# Mutational analysis of a minibinder against a Saprospirales N-acetyltransferase

The target was a GCN5-related N-acetyltransferase from Saprospirales, possibly a single domain of the protein. The site comprised its N-terminal strand, a neighboring helix and the loop leading into that helix.

Target sequence: MQNIYLIREGTIAEVVGLSLLIPEFSAPYQEDEYTLRLQGVPSLILVAEHADRVVGFKVGYAKRAEIFYSWMGAVLPEYRQAGVAKALAQAQENWAKLHGFQFIQCKTRNRLKAMLHFALGNGFDIIGVEKREVVGEYRILLQKFL

Starting binder, 63 residues: MKKPTLTKKEALEIAKEIEKKVPGDPFIKDLGVTPENNALAVQFPKNKDGKKFIYAIIPYKKE

Computed backbone of the complex, before any changes:
């Protein structure tokens, strides 16, 4: 029991609350940004629990009829490397597949090498680059066929 | 992060106990997480009432 995590649907409030505790997020989005981004489209908010505490999340929405966009996700540092991120990704991919999406896309900054390695290791392909002033700030576009 | 202390065998025993208590046809799968860490997932069937859990995740040590 102590080493068990539960994945479920969550709320914007839970995601916002947890994002304040993620050290990599220098300016985490507030509830109004999440509400605006998710309104009017099919969307999914997933959270991971450990001992009734939310320790991770993953949020995505329909970018196009056939493309689900994995927009935000994080796991509290002390709960990383226990499979939580993988489980959240699996749940999101399964949901997207069941809801008729053919692809999942995501975007990450070039300097965030751990995120790139995670995506590539989970079967994503690099499909493009959005250049910025600094190479480390390029946005790497990734896509996985479902 | 608290490193997993369970062996794969112990994690499977926990997963099977959860499976017995979940109605419908849950199933167990291995996530294959990283070279260092693995986890079993027990997938819950859709639940129409209350909290809707999707997975129970049981981390275990890779040898």
């Amino acid at each position: 029991m102590q080493n068990i995590y539960l994945i479920r649907e969550g709320t914007i409030a839970e995601v916002v609350g947890l994002s304040l505790l993620i050290p990599e997020f220098s300016a985490p989005y507030q509830e109004d940004e999440y509400t605006l981004r998710l309104q009017g489209v099919p969307s999914l908010i997933l959270v991971a629990e450990h001992a009734d505490r939310v320790v991770g999340f993953k949020v995505g929405y329909a970018k196009r009829a056939e493309i689900f966009y994995s927009w935000m996700g994080a796991v509290l540092p002390e709960y990383r490397q226990a499979g939580v991120a993988k489980a959240l990704a699996q749940a999101q991919e399964n949901w997207a597949k069941l809801h008729g999406f053919q692809f999942i896309q995501c975007k990450t900054r070039n300097r965030l090498k751990a995120m790139l390695h995670f995506a590539l290791g989970n079967g994503f392909d690099i499909i493009g680059v959005e250049k910025r002033e600094v190479v480390g700030e390029y946005r790497i576009l990734l896509q996985k066929f479902l | 992060m608290k490193k997993p202390t369970l062996t794969k065998k112990e994690a499977l025993e926990i997963a099977k106990e959860i499976e017995k208590k979940v109605p419908g046809d849950p199933f167990i799968k291995d996530l294959g997480v990283t070279p260092e860490n693995n986890a079993l997932a027990v997938q819950f069937p859709k639940n129409k009432d209350g909290k809707k859990f999707i997975y129970a995740i049981i981390p275990y040590k890779k040898e």

All structures and binding outcomes described here were computed, and none was measured. In the starting model, binder strand 3 paired with the target backbone at Y5 and I7, while binder strand 1 lay against the target helix. Each variant was made from, and compared with, the best design so far, termed the template.

## I57L

Binder I57, in strand 3, formed a backbone hydrogen bond with target Y5 and packed against Y5, I7 and A87. Predicted binding after I57L was stronger, and this variant became the template. Leucine kept the bond and exchanged target I7 for G83 and V84, while binder V33 and T34 gained contacts around target Q81. Branching farther from the backbone probably suited the space at the start of the target helix.

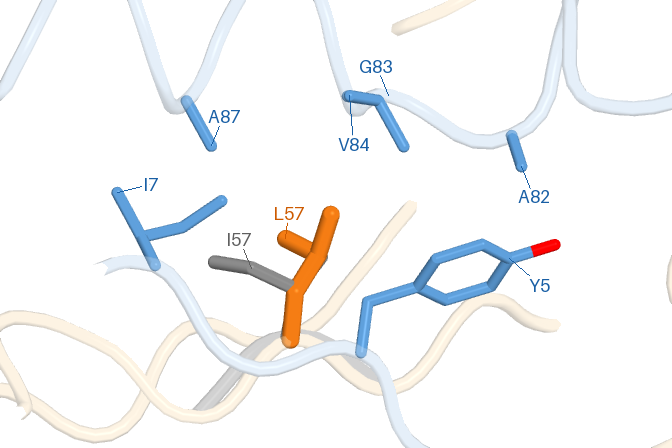
I57L, with the old side chain in gray, the new one in orange and target Y5, I7, G83, V84 and A87 among the residues in blue. Each close-up shows one of several predicted models, with close polar atoms joined by dashes; some don't hold up in repeat predictions, and the text doesn't count them.

## M1Q+A56G

Binder M1 grazed target P77 and E78, and binder A56, in strand 3, grazed target I4, Y5 and L6. With M1Q+A56G, computed binding went down sharply. Both replacements kept these marginal contacts, but binder G32 lost its backbone hydrogen bond to target K86. Glycine may have loosened the pairing strand, although neither mutation was tested alone.

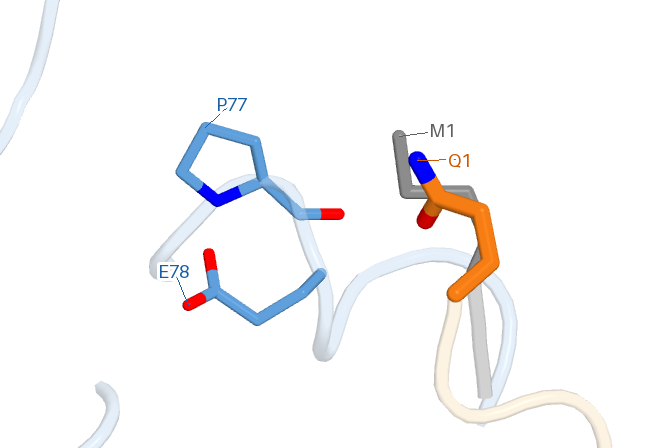
M1Q beside target P77 and E78.

## Y55W+I58K

In binder strand 3, Y55 paired with target I7, packed against I7, A87, Q90 and A91, and hydrogen-bonded to N94. Binder I58 only brushed target N3 and I4. Modelled binding after Y55W+I58K deteriorated severely, and no reliable complex emerged. Either tryptophan's bulk or lysine's charge could have disturbed the strand.

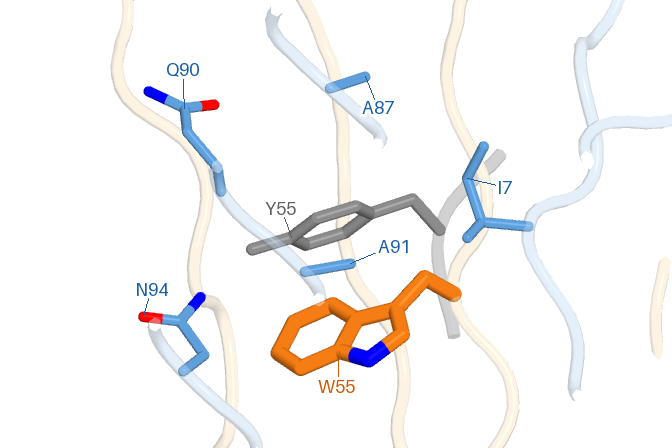
Y55W with target I7, A87, Q90, A91 and N94.

## K2I+L57I

Binder K2, in the N-terminal loop, shared a backbone hydrogen bond with target E78 and touched Y79. Binder L57 sat against target Y5, G83, V84 and A87. When K2I+L57I was applied, binding was predicted to weaken. Binder I2 kept the lysine's contacts, whereas I57 reverted to its original packing and V33 lost target Q81 and A82. Reversal of I57L was therefore the likely cause.

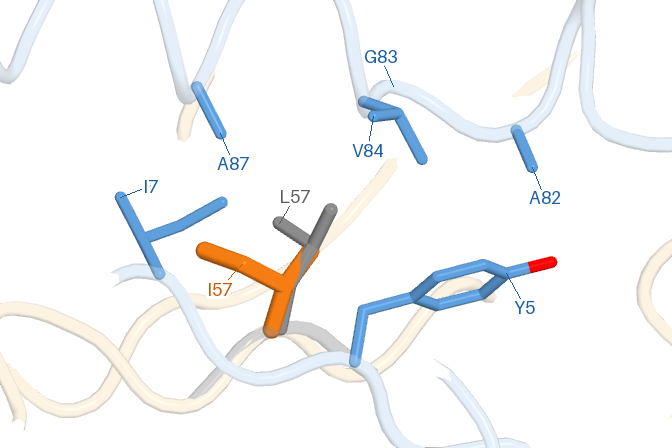
L57I among target Y5, I7, G83, V84 and A87.

## Q43I

Binder Q43, in strand 2, had no persistent contact with the target. Predicted binding under Q43I was greatly impaired. The binder could not be placed with confidence, and the contacts offered no explanation.

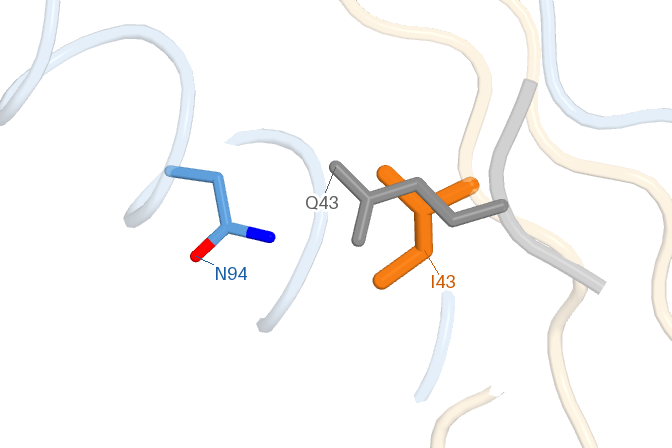
Q43I near target N94.

## L6S+F53W

Both positions lay in binder loops, with L6 resting on target N3 and F53 on target L6 and R8. Computed binding after L6S+F53W was much weaker. Tryptophan retained both partners, but serine made no lasting contact, and binder K2, G32 and V33 each lost an interaction. Removing leucine may have unsettled the N-terminal loop, though a penalty from the larger ring was also possible.

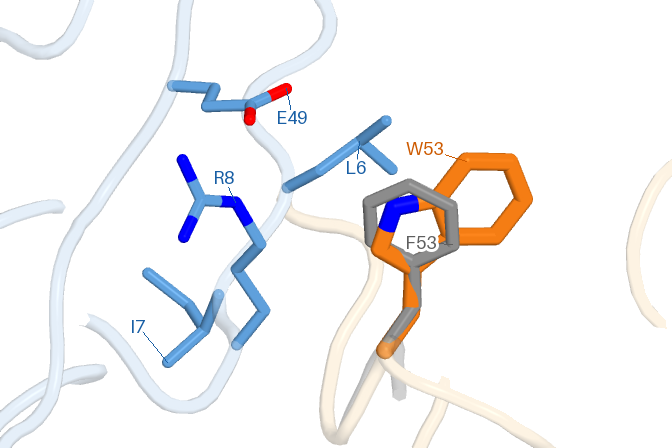
F53W with target L6, I7, R8 and E49.

## G32D

Binder G32, in strand 1, hydrogen-bonded through its backbone to target K86. With G32D, modelled binding stayed about level, and the template was retained. Aspartate kept the bond, which needs no particular side chain, and formed no salt bridge with the lysine.

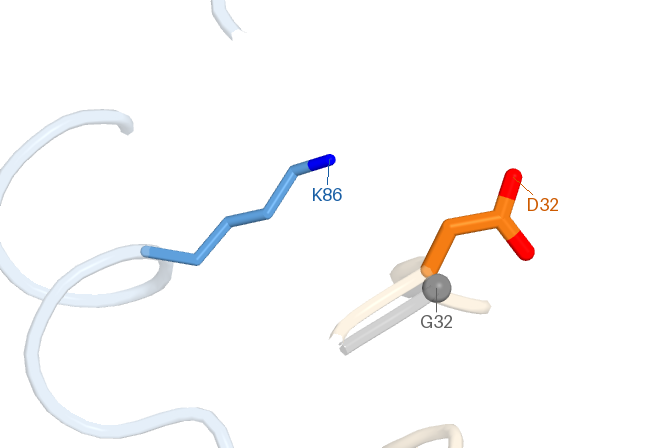
G32D beside target K86.

## Y55R

Binder Y55 spanned target I7 on the strand and A87, Q90, A91 and N94 on the helix. Predicted binding after Y55R deteriorated markedly, leaving no dependable bound structure. A flexible, charged side chain was probably a poor match for this largely nonpolar patch.

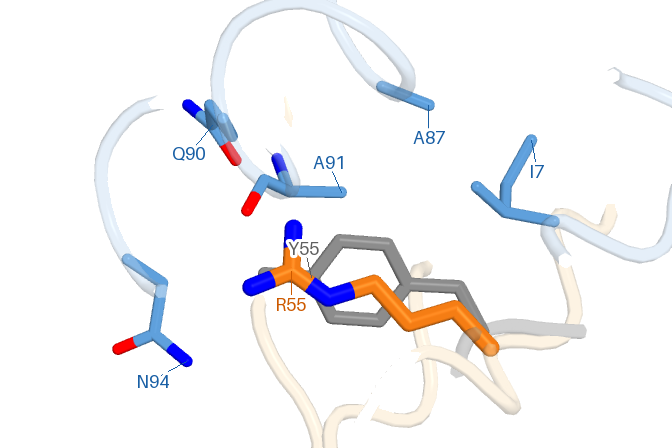
Y55R with target I7, A87, Q90, A91 and N94.

## P4Q

Binder P4, in the N-terminal loop, made glancing contact with target Q81. When P4Q was applied, binding was expected to persist essentially unchanged, and the mutation was not kept. Glutamine brushed target N3 instead. Binder K2 lost its contacts with target E78 and Y79, suggesting that these were not essential.

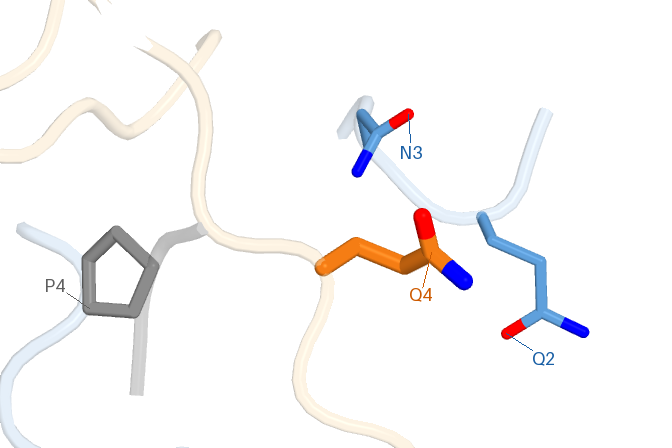
P4Q near target Q2 and N3, with the old binder superimposed on the new pose.

## K29L+G32D

In binder strand 1, K29 only skimmed target Q90 and N94, while the G32 backbone bonded to target K86. Computed binding under K29L+G32D was greatly improved, and both mutations joined I57L in the template.

Leucine packed against target Q90, and aspartate kept the backbone bond. Elsewhere, binder F44 met target L6, binder K51 met target R8, and binder K52 formed a backbone hydrogen bond with target E9, although binder Y55 lost target A87. Because G32D alone had been neutral, the gain probably came from K29L, by itself or together with the aspartate. A nonpolar side chain may have seated strand 1 better on the helix.

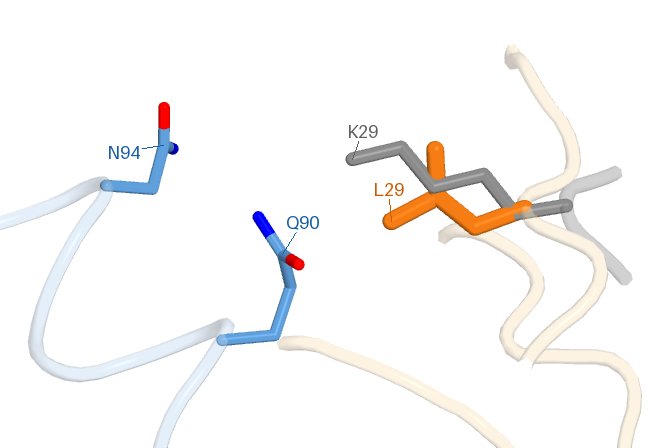
K29L beside target Q90 and N94.

## F53P+Y55A

Binder F53 covered target L6 and R8, and binder Y55 covered target I7, Q90 and A91. Predicted binding after F53P+Y55A was weaker. Proline retained only target L6, and alanine only target I7, including the backbone bond. New contacts from binder Q43 and I54 apparently did not offset the lost packing, but the two mutations' shares were unresolved.

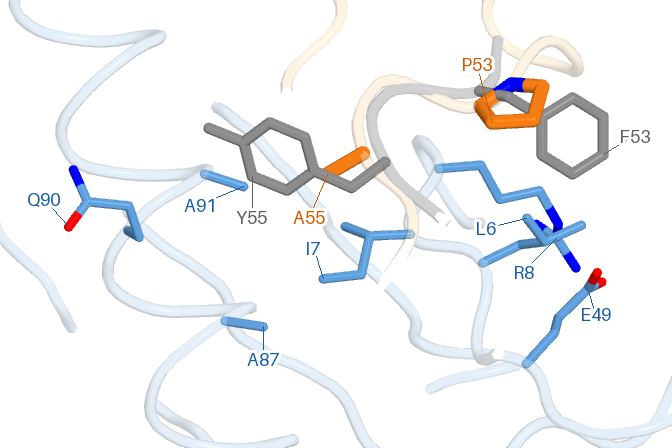
F53P and Y55A with target L6, I7, R8, Q90 and A91.

## L57R

Binder L57 filled the space between target Y5, G83, V84 and A87. With L57R, modelled binding fell steeply, and no credible docked arrangement was found. This compact, nonpolar pocket had accepted isoleucine and leucine but probably could not accommodate arginine's length and charge.

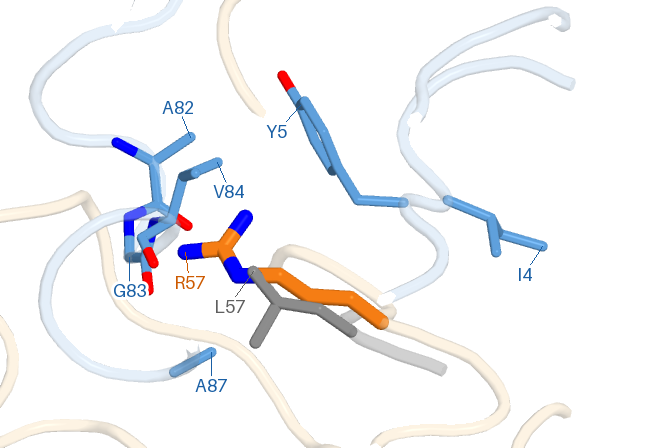
L57R laid onto the earlier design's pose, among target Y5, G83, V84 and A87.

## T34N+Y55A

Binder T34, in strand 1, leaned on target Q81, and binder Y55 on target I7, Q90 and A91. Computed binding after T34N+Y55A deteriorated. Asparagine hydrogen-bonded to target Q81 in place of the packing, and alanine kept target I7 but no longer reached the helix. Either change could have contributed.

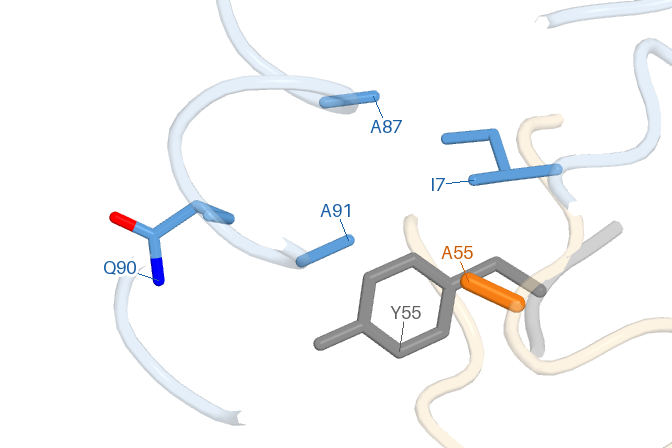
Y55A with target I7, A87, Q90 and A91.

## T34N

Here only binder T34, which lay against target Q81, was mutated. When T34N was applied, binding was predicted to weaken substantially. Binder N34 and N37 both hydrogen-bonded to target Q81, but binder F44 and K51 lost their packing on target L6 and R8. Threonine's β-branching may have supported the strand in a way that extra hydrogen bonds could not replace. Since T34N+Y55A had lost less, that variant did not establish a cost for Y55A itself.

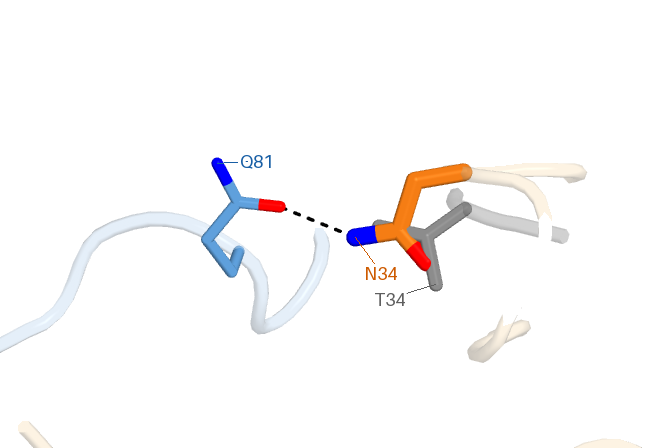
T34N beside target Q81.

## E19M

Binder E19, in helix 1, did not consistently touch the target. Modelled binding under E19M was impaired. Methionine also stayed clear of the target, and binder K51 no longer packed against target R8. The contacts did not explain how this effect arose.

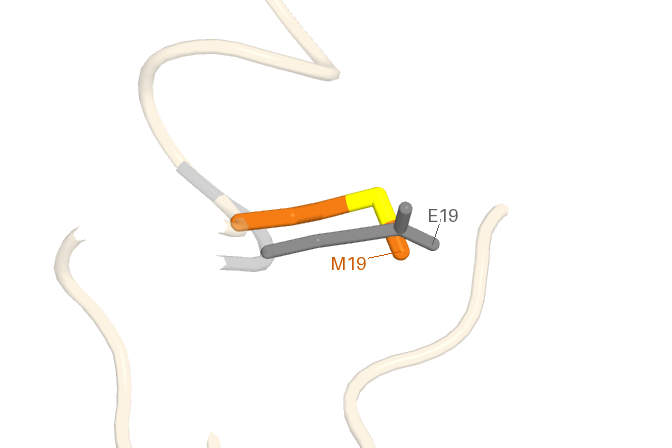
E19M, with no target residue close enough to be drawn.

## K2P+I58V

Binder K2 bonded to the backbone of target E78 and rested on Y79, while binder I58 grazed target N3. Predicted binding after K2P+I58V was far weaker. Proline disengaged from the target, binder M1 shifted from target Q81 to Y79, and valine remained peripheral. Proline's rigidity and lack of an amide hydrogen may have redirected the loop, but I58V could also have contributed.

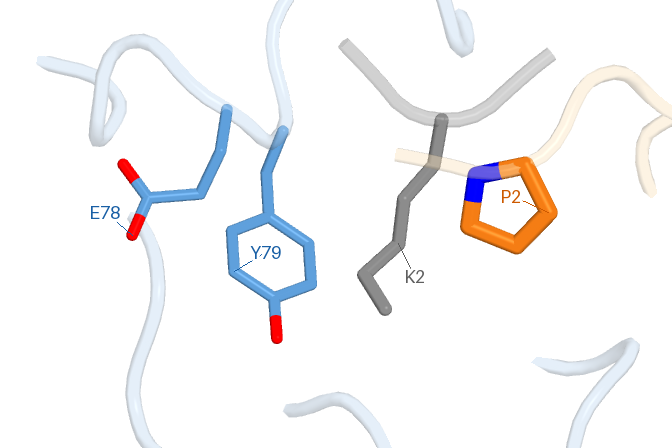
K2P beside target E78 and Y79.

## K2P

Binder K2, the partner of target E78 and Y79, was then mutated alone. With K2P, computed binding went down. Proline packed against target H50 and Y79 but lacked the bond to E78, and binder K51 lost its salt bridge with target E49. As P4Q had shed the E78 bond without penalty, altered loop geometry was a likelier cause than that bond alone. The larger drop with K2P+I58V suggested an added cost from valine.

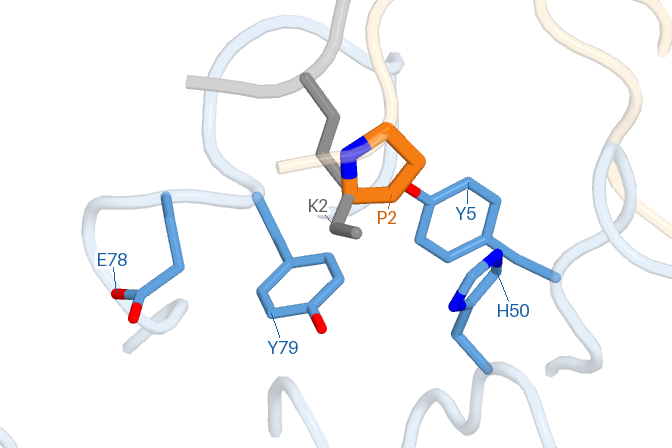
K2P with target Y5, H50, E78 and Y79.

## K2M+P59D

Binder K2 engaged target E78 and Y79, and binder P59, in strand 3, nestled against target Y5 and A82. Modelled binding after K2M+P59D deteriorated drastically, with no trustworthy placement of the binder. Aspartate would have put a charge against aromatic and nonpolar groups, a plausible cause, although its effect was not separated from that of K2M.

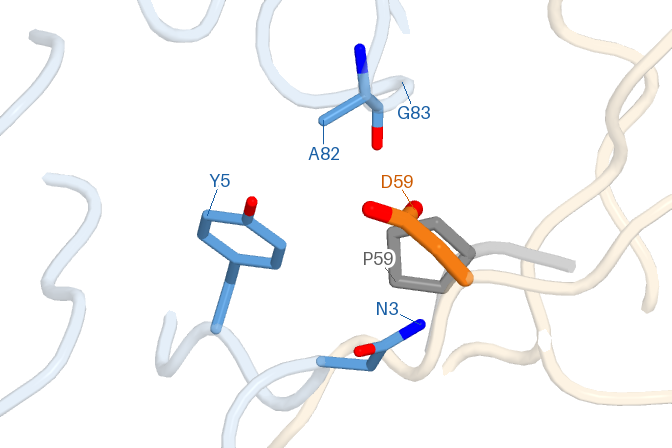
P59D with target N3, Y5, A82 and G83.

## Q43I on the template carrying K29L+G32D

Binder Q43 still lacked a stable target contact in this template. When Q43I was applied, binding was predicted to weaken greatly. This time a complex was obtained, in which isoleucine skimmed target Q90 and N94, and binder F44 and K51 lost their hold on target L6 and R8. The repeated penalty suggested an indirect structural role for the glutamine.

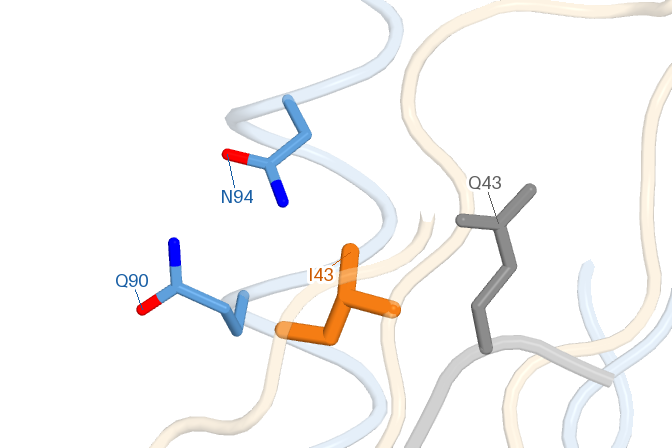
Q43I near target Q90 and N94.

## Final design and target preferences

The best design was K29L+G32D+I57L, predicted to bind far better than the starting binder and modelled with a confident interface.

Final sequence: MKKPTLTKKEALEIAKEIEKKVPGDPFILDLDVTPENNALAVQFPKNKDGKKFIYALIPYKKE

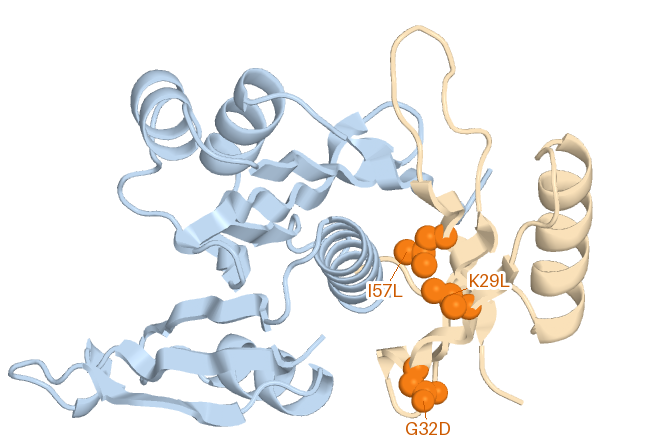
The final complex, with the target in pale blue, the binder in pale orange and the side chains that differ from the start as orange spheres.

The predictions favored a binder that extended the target's sheet, with binder positions 52, 54, 55 and 57 bonding to the backbone of target E9, I7 and Y5. Leucine was preferred to isoleucine at binder position 57, in the pocket beside target G83 and V84. Binder F53, Y55 and P59 supplied ring-shaped side chains for the surrounding packing, although their individual contributions were not established. Along the target helix and loop, the favored binder carried nonpolar L29, L31 and V33, with threonine at position 34. Position 32 tolerated glycine or aspartate.

The predictions disfavored arginine at binder positions 55 and 57, asparagine at 34 and proline at 2. Variants that put glycine or other charges into strand 3 also fared poorly, though only as double mutants. Finally, they favored leaving binder E19 and Q43 in place over the nonpolar replacements tried, even though neither residue made steady contact with the target.